The target was a DUF1573 domain-containing protein from Bacteroidota, possibly just one domain of it.

Target sequence: MKQLTVLILAFVTFAFRQSPCEKISPEMHLEELKFNFGFLHQGEITFHDFMFTNTGDEPLIIQQADVSCKCTTVDYPKSPIKKSQKETIRVTFDSKTTIGRQERTVLLKSNALNSPVTLTFKCVVLKAK

Starting minibinder: NPLVEMLKEIRRGMKSEKDRRFILRLIERYERALRDGVSREEMEEIEQNIEDAIDLYKFAMSP

This is the structural model for those sequences.
Amino acid sequence: MKQLTVLILAFVTFAFRQSPCEKISPEMHLEELKFNFGFLHQGEITFHDFMFTNTGDEPLIIQQADVSCKCTTVDYPKSPIKKSQKETIRVTFDSKTTIGRQERTVLLKSNALNSPVTLTFKCVVLKAK
Amino acid sequence: NPLVEMLKEIRRGMKSEKDRRFILRLIERYERALRDGVSREEMEEIEQNIEDAIDLYKFAMSP
């Protein structure tokens, strides 16, 4: 009786410890990973704000944002992002030197468990007005 | 024209009124060009814009 009870309690506590633990690292959760800027006329500058949340248990630090061309600029928070805090990544596209179909990427490097994160956008650049 | 039918289908699924109006203008420009006749160069531009719109908005609709 007592040894069976101890084995059941040990199994329950061991199974609970084997269950998914709390996250001990930051995690960058984005509401969207891709965006369509639509049609632009050459020379137009436009932007989109990608919303994200730190869904992990530790402060999130965005270390670097790599772009596929000089046409793309990325503005991101430089300070640590607290657990459950929401912020934005502003991606700006300058169509001054581009024409036709554009597909561009932003690679976000951070201390997050799911780093790196890739954002993608598309547009079509028409000739200047 | 199969490209125009694709564009109509894409337009039906769009939520942005700005984009829906832009797509409608592309379709109307193509239909007017067929009716009135235009240069080969202008027709090629119209058709290219339609192809580019299909590519762009299919990207927006894909998971």
């Amino acid at each position: 009786m007592k040894q069976l009870t101890v084995l059941i309690l040990a199994f329950v506590t061991f199974a609970f410890r084997q269950s998914p633990c709390e996250k001990i690292s930051p995690e960058m959760h984005l509401e969207e990973l891709k965006f369509n800027f639509g049609f632009l006329h050459q020379g137009e500058i436009t932007f989109h704000d990608f919303m994200f949340t730190n869904t992990g248990d530790e402060p999130l630090i965005i270390q670097q944002a790599d772009v596929s061309c000089k046409c793309t600029t990325v503005d991101y928070p430089k300070s640590p992002i607290k657990k459950s805090q929401k912020e934005t990544i502003r991606v700006t596209f300058d169509s001054k030197t581009t024409i036709g179909r554009q597909e561009r990427t932003v690679l976000l490097k951070s201390n997050a468990l799911n780093s790196p994160v890739t954002l993608t956008f598309k547009c079509v650049v028409l000739k200047a007005k | 024209n199969p490209l125009v039918e694709m564009l109509k289908e894409i337009r039906r699924g769009m939520k942005s009124e700005k984009d829906r109006r832009f797509i409608l203008r592309l379709i109307e420009r193509y239909e007017r060009a067929l009716r009135d006749g235009v240069s080969r160069e202008e027709m090629e531009e119209i058709e290219q814009n339609i192809e580019d719109a299909i590519d762009l908005y299919k990207f927006a609709m894909s998971p």

All structures and outcomes here were computed, and no affinity was measured.

## Round 1: F22L/Q48M/L56M

The binder with F22L/Q48M/L56M was predicted to bind less well than the starting design. F22, in helix 2, had rested on target F39. In helix 3, Q48 had grazed target R101, while L56 sat among target N36, G38, F39, K122, C123 and V124. The variant could not be placed reliably, so the loss could not be traced to one mutation. The starting sequence remained the working design.

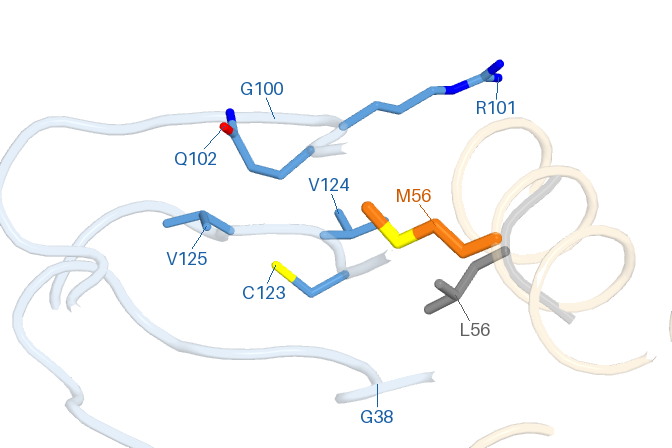
L56M, overlaid on the earlier pose near target G38, C123 and V124, with the old side chain gray, the new one orange and target residues blue. Dashes in these pictures mark polar contacts in a single prediction; only those that persist from model to model count as bonds in the text.

## Round 2: Y57F

Y57F left predicted binding essentially where it was. The helix 3 tyrosine had leaned on target N36, and phenylalanine only brushed it. Apparently neither the hydroxyl nor that closer contact contributed much. Y57 stayed.

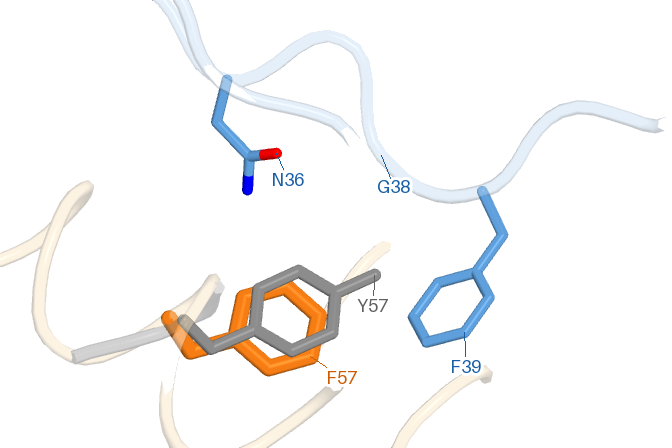
Y57F with target N36, G38 and F39.

## Round 3: P2R/G13Q

The computed effect of P2R/G13Q was strongly favorable. Both positions lay in helix 1, and neither made lasting contact with the target before or after. The gains came in helix 2, where K18 and D19 now hydrogen-bonded to the backbone of target F39 and I23 packed against that residue. Meanwhile, binder P63 lost its backbone hydrogen bond to target K34.

Glutamine favors a helix much more than glycine does, so a steadier helix 1 may have helped position helix 2, although the two mutations were never separated. Both entered the working design.

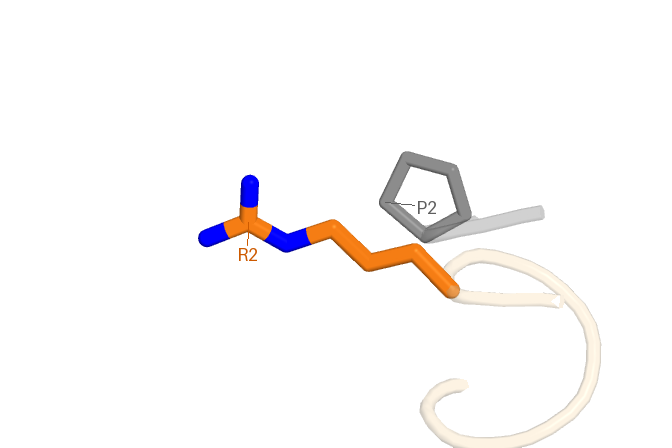
P2R, with the old binder overlaid on the new pose and no target residue near enough to draw.

## Round 4: M14N/D19L

Following M14N/D19L, predicted affinity fell sharply, and no dependable pose emerged. M14, in a loop, had lightly touched target N36 and F39. D19 had lain against target G38 and hydrogen-bonded to the F39 backbone. Leucine has no side-chain group for such a bond, and asparagine made position 14 polar, so either could have hurt. Neither was kept.

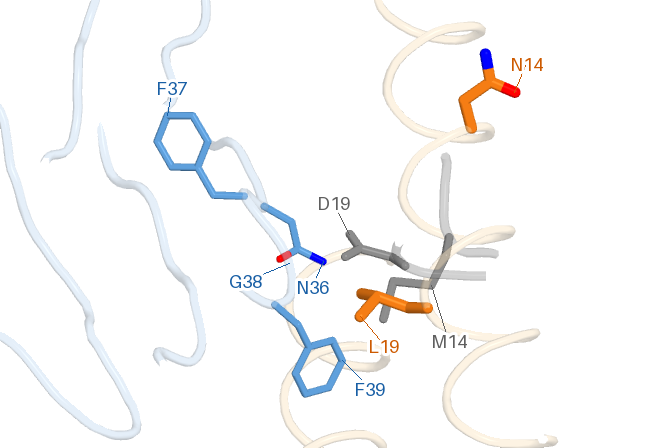
D19L and M14N, overlaid on the earlier pose beside target N36, F37, G38 and F39.

## Round 5: V4I/A53V/D55W

With V4I/A53V/D55W, the binder was predicted to outbind the working design. Position 4, in helix 1, stayed clear of the target. In helix 3, valine kept the contact that A53 had made with target F39. D55 had formed salt bridges with target R101 and K122, whereas tryptophan packed against both and reached target V124. Binder D52 also picked up F39, while I23 let go of it.

Arginine and lysine have long aliphatic stems that can support an indole ring, which plausibly made up for the lost charge pairing. All three mutations were carried forward.

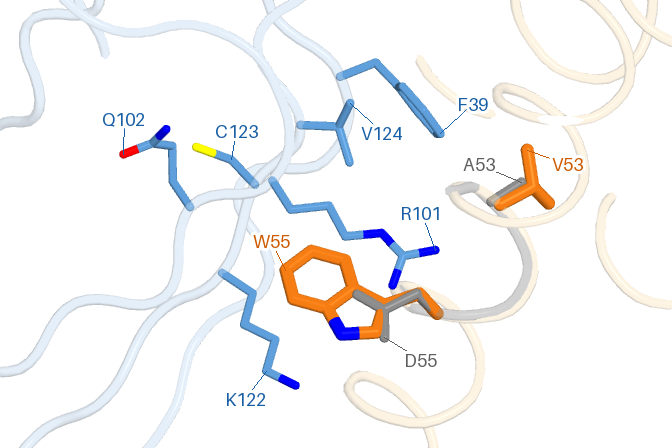
D55W and A53V with target F39, R101, K122 and V124.

## Round 6: E51V/D52F

E51V/D52F pushed predicted binding far down. Both helix 3 acids had engaged target R101, E51 through a backbone hydrogen bond and D52 through a salt bridge, and D52 had also packed against target F39 and V124. The binder now adopted a different pose, with neither replacement settled on the target. R101 may have needed an acidic partner here, particularly with D55 gone. The pair was dropped.

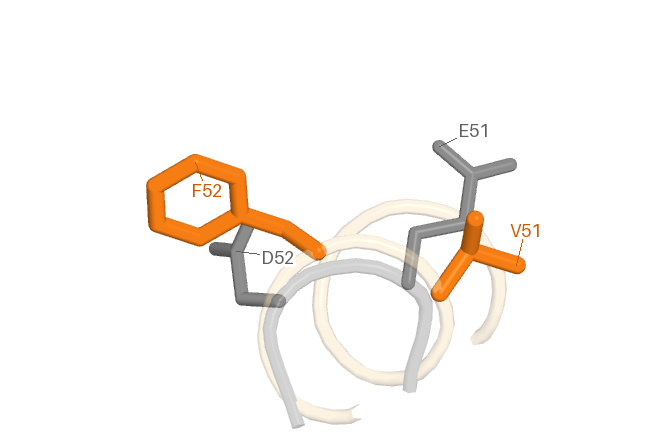
D52F and E51V, with the old binder overlaid on the new pose and no target residue within drawing range.

## Round 7: F59T/A60L

For F59T/A60L, the modelled effect on binding was unfavorable. F59, late in helix 3, had spread across target K34, F35, N36 and T120 to K122, with a backbone hydrogen bond to K34. A60 had merely grazed N36. Neither new residue held on to the target, and S62, in the binder's tail, lost its hydrogen bonds to K34, though L56 regained N36. Threonine was probably too small to cover the ring's footprint, but A60L may have contributed. Both were discarded.

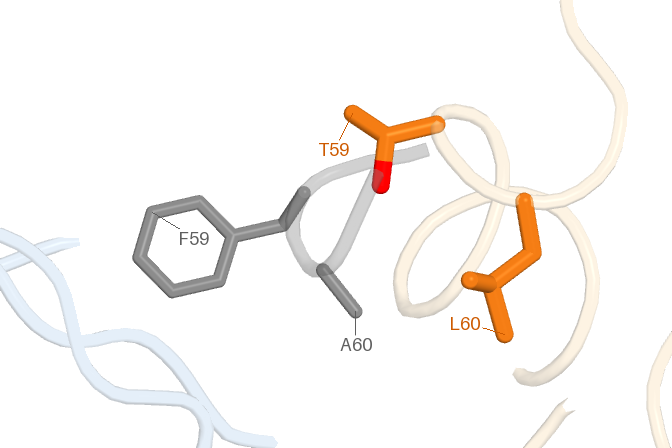
F59T and A60L, with the old binder overlaid on the new pose and no target residue close enough to show.

## Round 8: E45Y/Q48D/F59Q

After E45Y/Q48D/F59Q, expected affinity dropped steeply, and the variant had no trustworthy pose. E45 and Q48, earlier in helix 3, had made only glancing contact with target K127 and R101, respectively. Exchanging the well-packed F59 ring for a polar amide was therefore the likeliest cause, though it was not isolated. The working design stood.

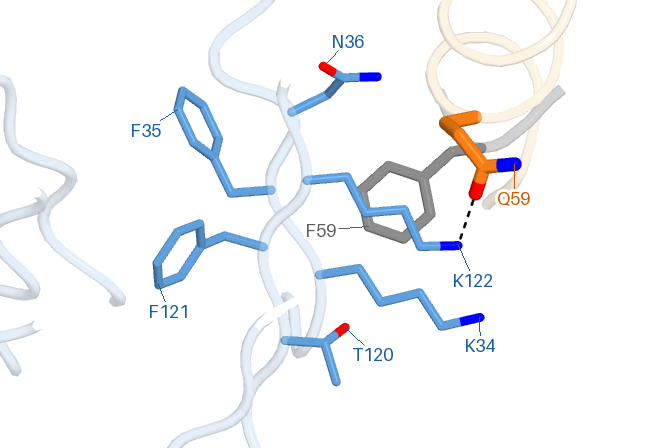
F59Q with target K34, F35, N36 and T120 to K122.

## Round 9: E51W/F59D/S62D

The binder carrying E51W/F59D/S62D fell far short of the working design in predicted binding. W51 preserved the backbone hydrogen bond to target R101. D59 traded the ring's broad packing for a salt bridge with target K122, and D62 came away from target K34.

Binder L56 gained backbone hydrogen bonds to target N36 and K122, and Y57 reached target F39, but D19 and D52 lost their hold on F39. The new charge pair seemed a poor substitute for a covered surface. Nothing was kept.

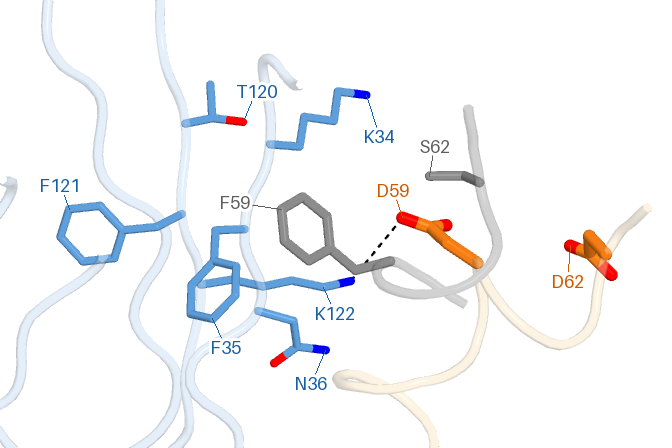
F59D and S62D with target K34, N36, T120 and K122.

## Round 10: W55D

W55D moved predicted binding downward. Aspartate restored the salt bridges to target R101 and K122 but gave up the packing against K122 and V124. This lone reversal showed that the predictions preferred tryptophan here, perhaps because exposed salt bridges compete with water and return less than burying nonpolar surface does. W55 stayed.

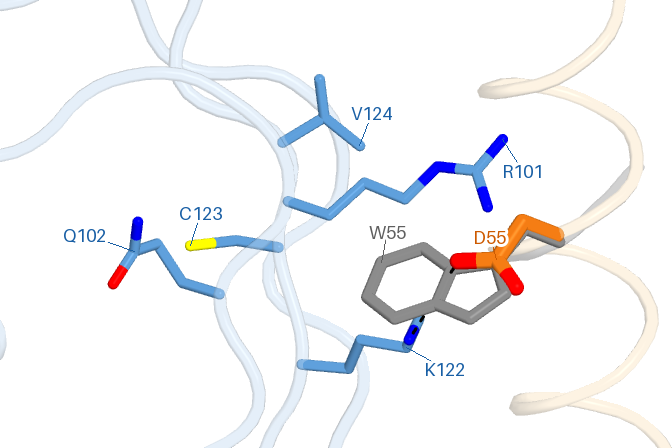
W55D with target R101, K122 and V124.

## Round 11: F22L/Q48A/F59T

The predicted effect of F22L/Q48A/F59T was heavily unfavorable. L22 still met target F39 but no longer reached target L126, A48 lost a faint contact with target R101, and T59 only skimmed target K122. Elsewhere, binder D19 and D52 released F39 and S62 lost its backbone bond to target K34, while I23 and L56 gained contacts with F39 and N36, respectively. Removing rings from two separate patches probably compounded the cost, and the variant was set aside.

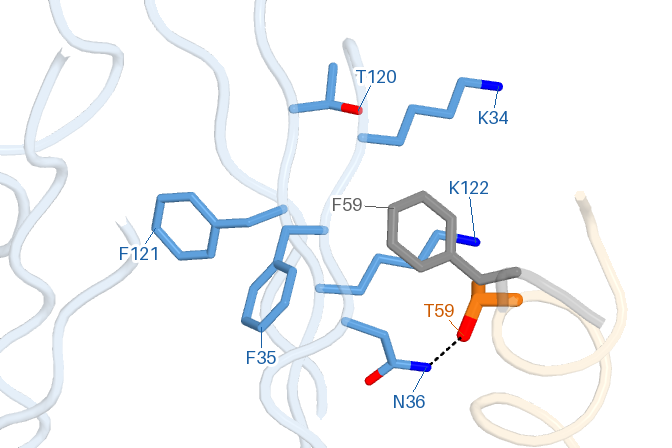
F59T with target K34, F35, N36 and T120 to K122.

## Round 12: V53A

With V53A, computed affinity decreased. Both side chains touched target F39, so the partner did not change. Valine's extra methyl groups presumably fitted the ring more snugly. Tested alone like this, V53 proved to contribute in its own right, and it was retained.

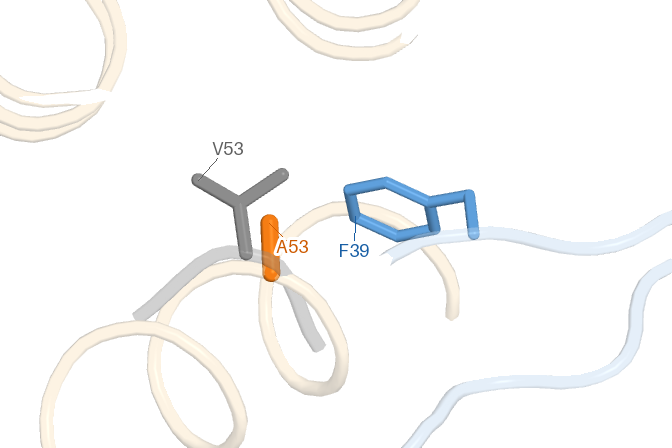
V53A beside target F39.

## Round 13: F59R

The F59R binder was predicted to bind far more weakly than the working design. Arginine lost the phenylalanine's packing and put a positive charge close to target K122. Binder S62 left target K34 and D52 left target F39, although L56 gained backbone hydrogen bonds to target N36 and K122. Repulsion may have played a part, but the aspartate variant had also fared badly, making the missing ring the more consistent explanation. F59 stayed.

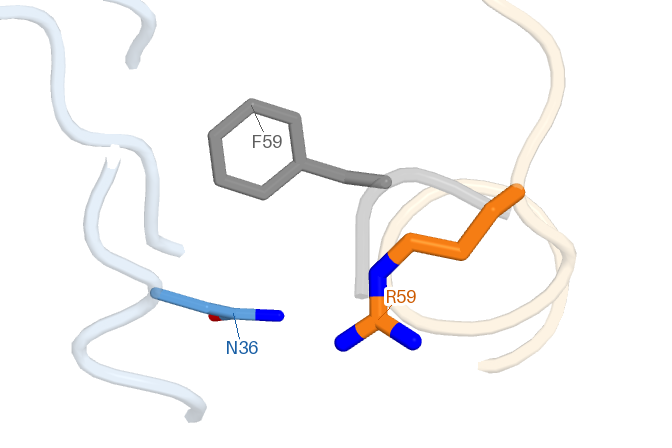
F59R near target N36, with the old binder overlaid on the new pose.

## Round 14: E45L/L56I/F59I

E45L/L56I/F59I sent predicted binding sharply lower, leaving no credible pose. E45 had been peripheral, but L56 and F59 together had covered target K122 and much of its surroundings. Isoleucine kept both positions hydrophobic, which hinted that shape mattered too, since it branches close to the backbone and lacks a flat ring. The individual effects were unresolved, and none of the mutations was adopted.

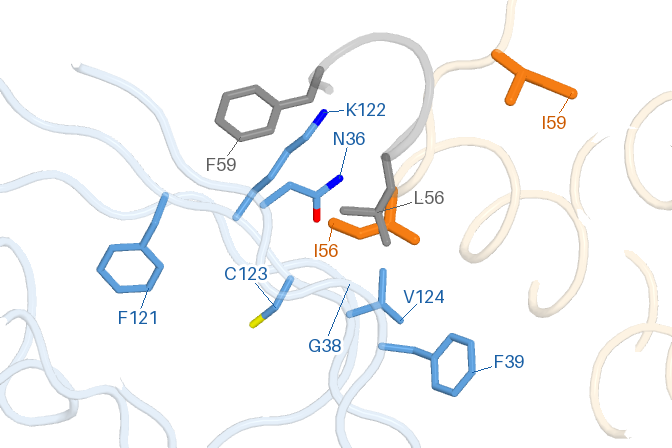
L56I and F59I with target N36, G38, F39 and F121 to V124.

## Round 15: K18Y

For K18Y, the computed effect on binding was markedly unfavorable. The helix 2 lysine had hydrogen-bonded to the backbone of target F39. Tyrosine instead packed against F39 and hydrogen-bonded to target H41, while binder F59 lost its backbone bond to target K34. The bulky ring may have shifted the binder, but the contacts did not really explain so large a loss. K18 was retained.

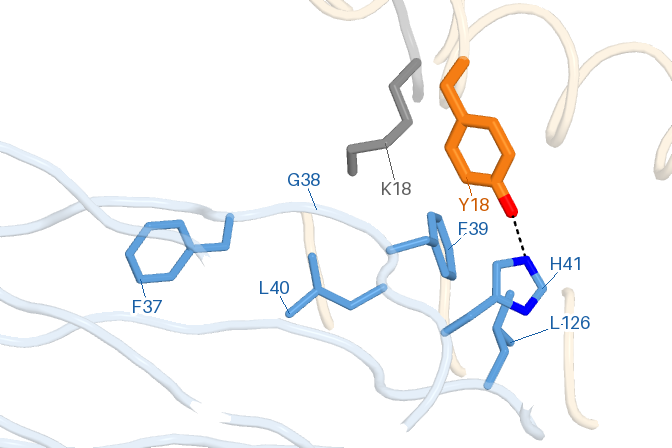
K18Y with target F39, L40, H41 and L126.

## Round 16: D19Y/L56F

Following D19Y/L56F, predicted affinity declined greatly, and the complex could not be modelled with confidence. D19 had bonded to the backbone of target F39, and L56 had nestled between target G38, F39 and K122 to V124. Large rings may have crowded either site, though the pair could not reveal which. Both were dropped.

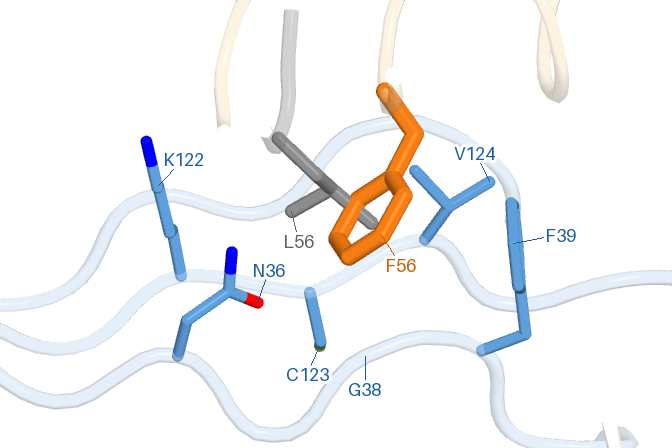
L56F with target N36, G38, F39 and K122 to V124.

## Round 17: K18R/V53A/W55D

The binder with K18R/V53A/W55D underperformed the working design in the predictions. R18 exchanged the hydrogen bond to target F39 for a salt bridge with target E44. A53 scarcely reached F39, and D55 again paired with target R101 and K122 while losing V124. Each reversal had already been costly alone, so the effect of R18 remained unclear. The working design was unchanged.

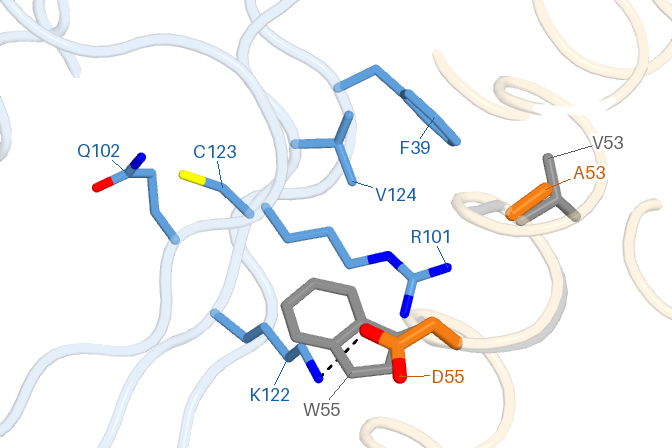
W55D and V53A with target F39, R101, K122 and V124.

## Round 18: M14F

M14F pushed predicted binding strongly upward. The loop phenylalanine only brushed target N36, as methionine had, and the added contact was between binder L56 and N36. That hardly accounted for the size of the gain. The stiffer side chain may have braced the loop between helices 1 and 2 and helped seat the binder. F14 joined the working design.

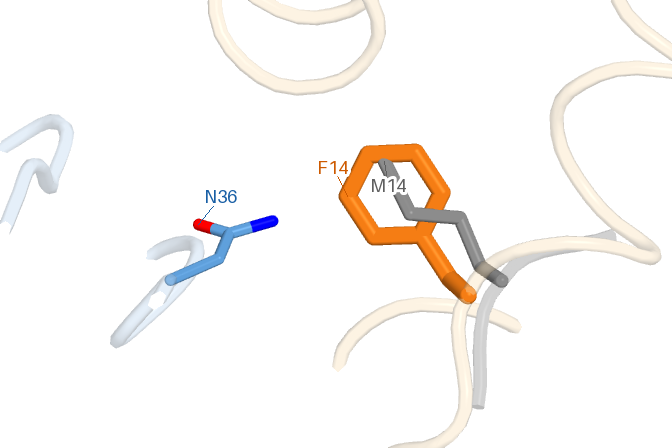
M14F beside target N36.

## Round 19: D19S

The modelled effect of D19S on binding was close to nil. Serine kept the hydrogen bond to the backbone of target F39 but gave up target G38, which binder F14 now contacted. Binder K18 switched from F39 to a salt bridge with target E44. A small polar group thus seemed sufficient at position 19, and the K18 hydrogen bond looked replaceable. With no clear gain, D19 stayed.

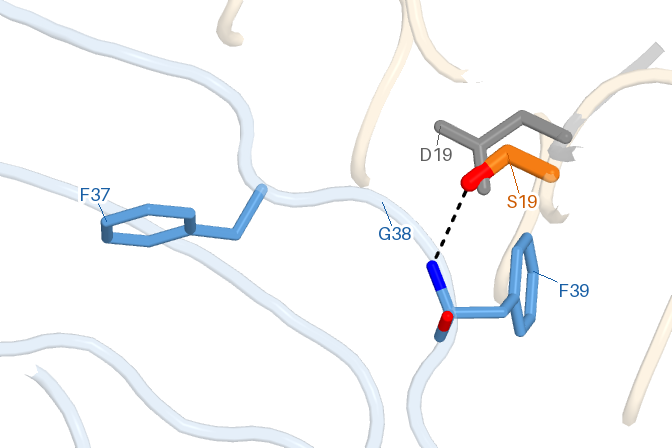
D19S with target F37, G38 and F39.

## What the predictions favored

The best design came from round 18 and carried P2R/V4I/G13Q/M14F/A53V/D55W. Its interface was modelled confidently, and it was predicted to bind far better than the start.

Final sequence: NRLIEMLKEIRRQFKSEKDRRFILRLIERYERALRDGVSREEMEEIEQNIEDVIWLYKFAMSP

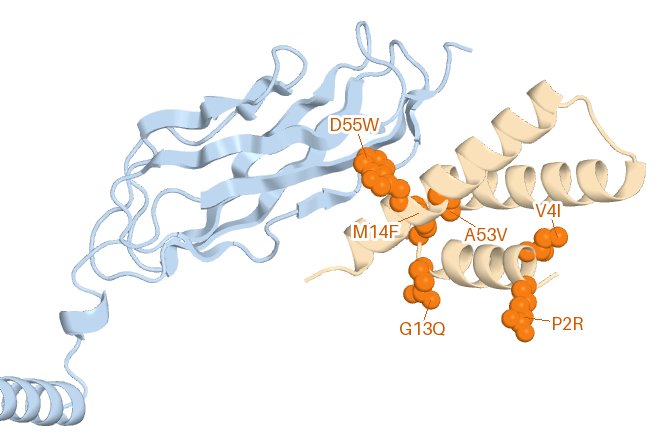
The whole final complex, with the target pale blue, the binder pale orange and side chains that differ from the start as orange spheres.

Helix 3 carried most of the interface. The predictions favored phenylalanine at 59 across target K34, N36 and T120 to K122, leucine at 56 between target F39 and K122 to V124, tryptophan at 55 over target R101, K122 and V124, and valine at 53 against F39. The best design also kept D52 paired with R101 and S62 bonded to K34. In helix 2, it had F22 against target F39 and L126, and a small polar residue at 19 bonded to the F39 backbone. The support for residues 22, 52, 56 and 62 came only from combined mutations.

The largest predicted gains, F14 and the R2/Q13 pair, arose with little or no direct contact, suggesting that the binder's own structure mattered as well. The predictions argued against tyrosine at 18, against stripping the acids at 51 and 52 together, and against trading the rings at 55 or 59 for charges, even where the target offered a salt bridge.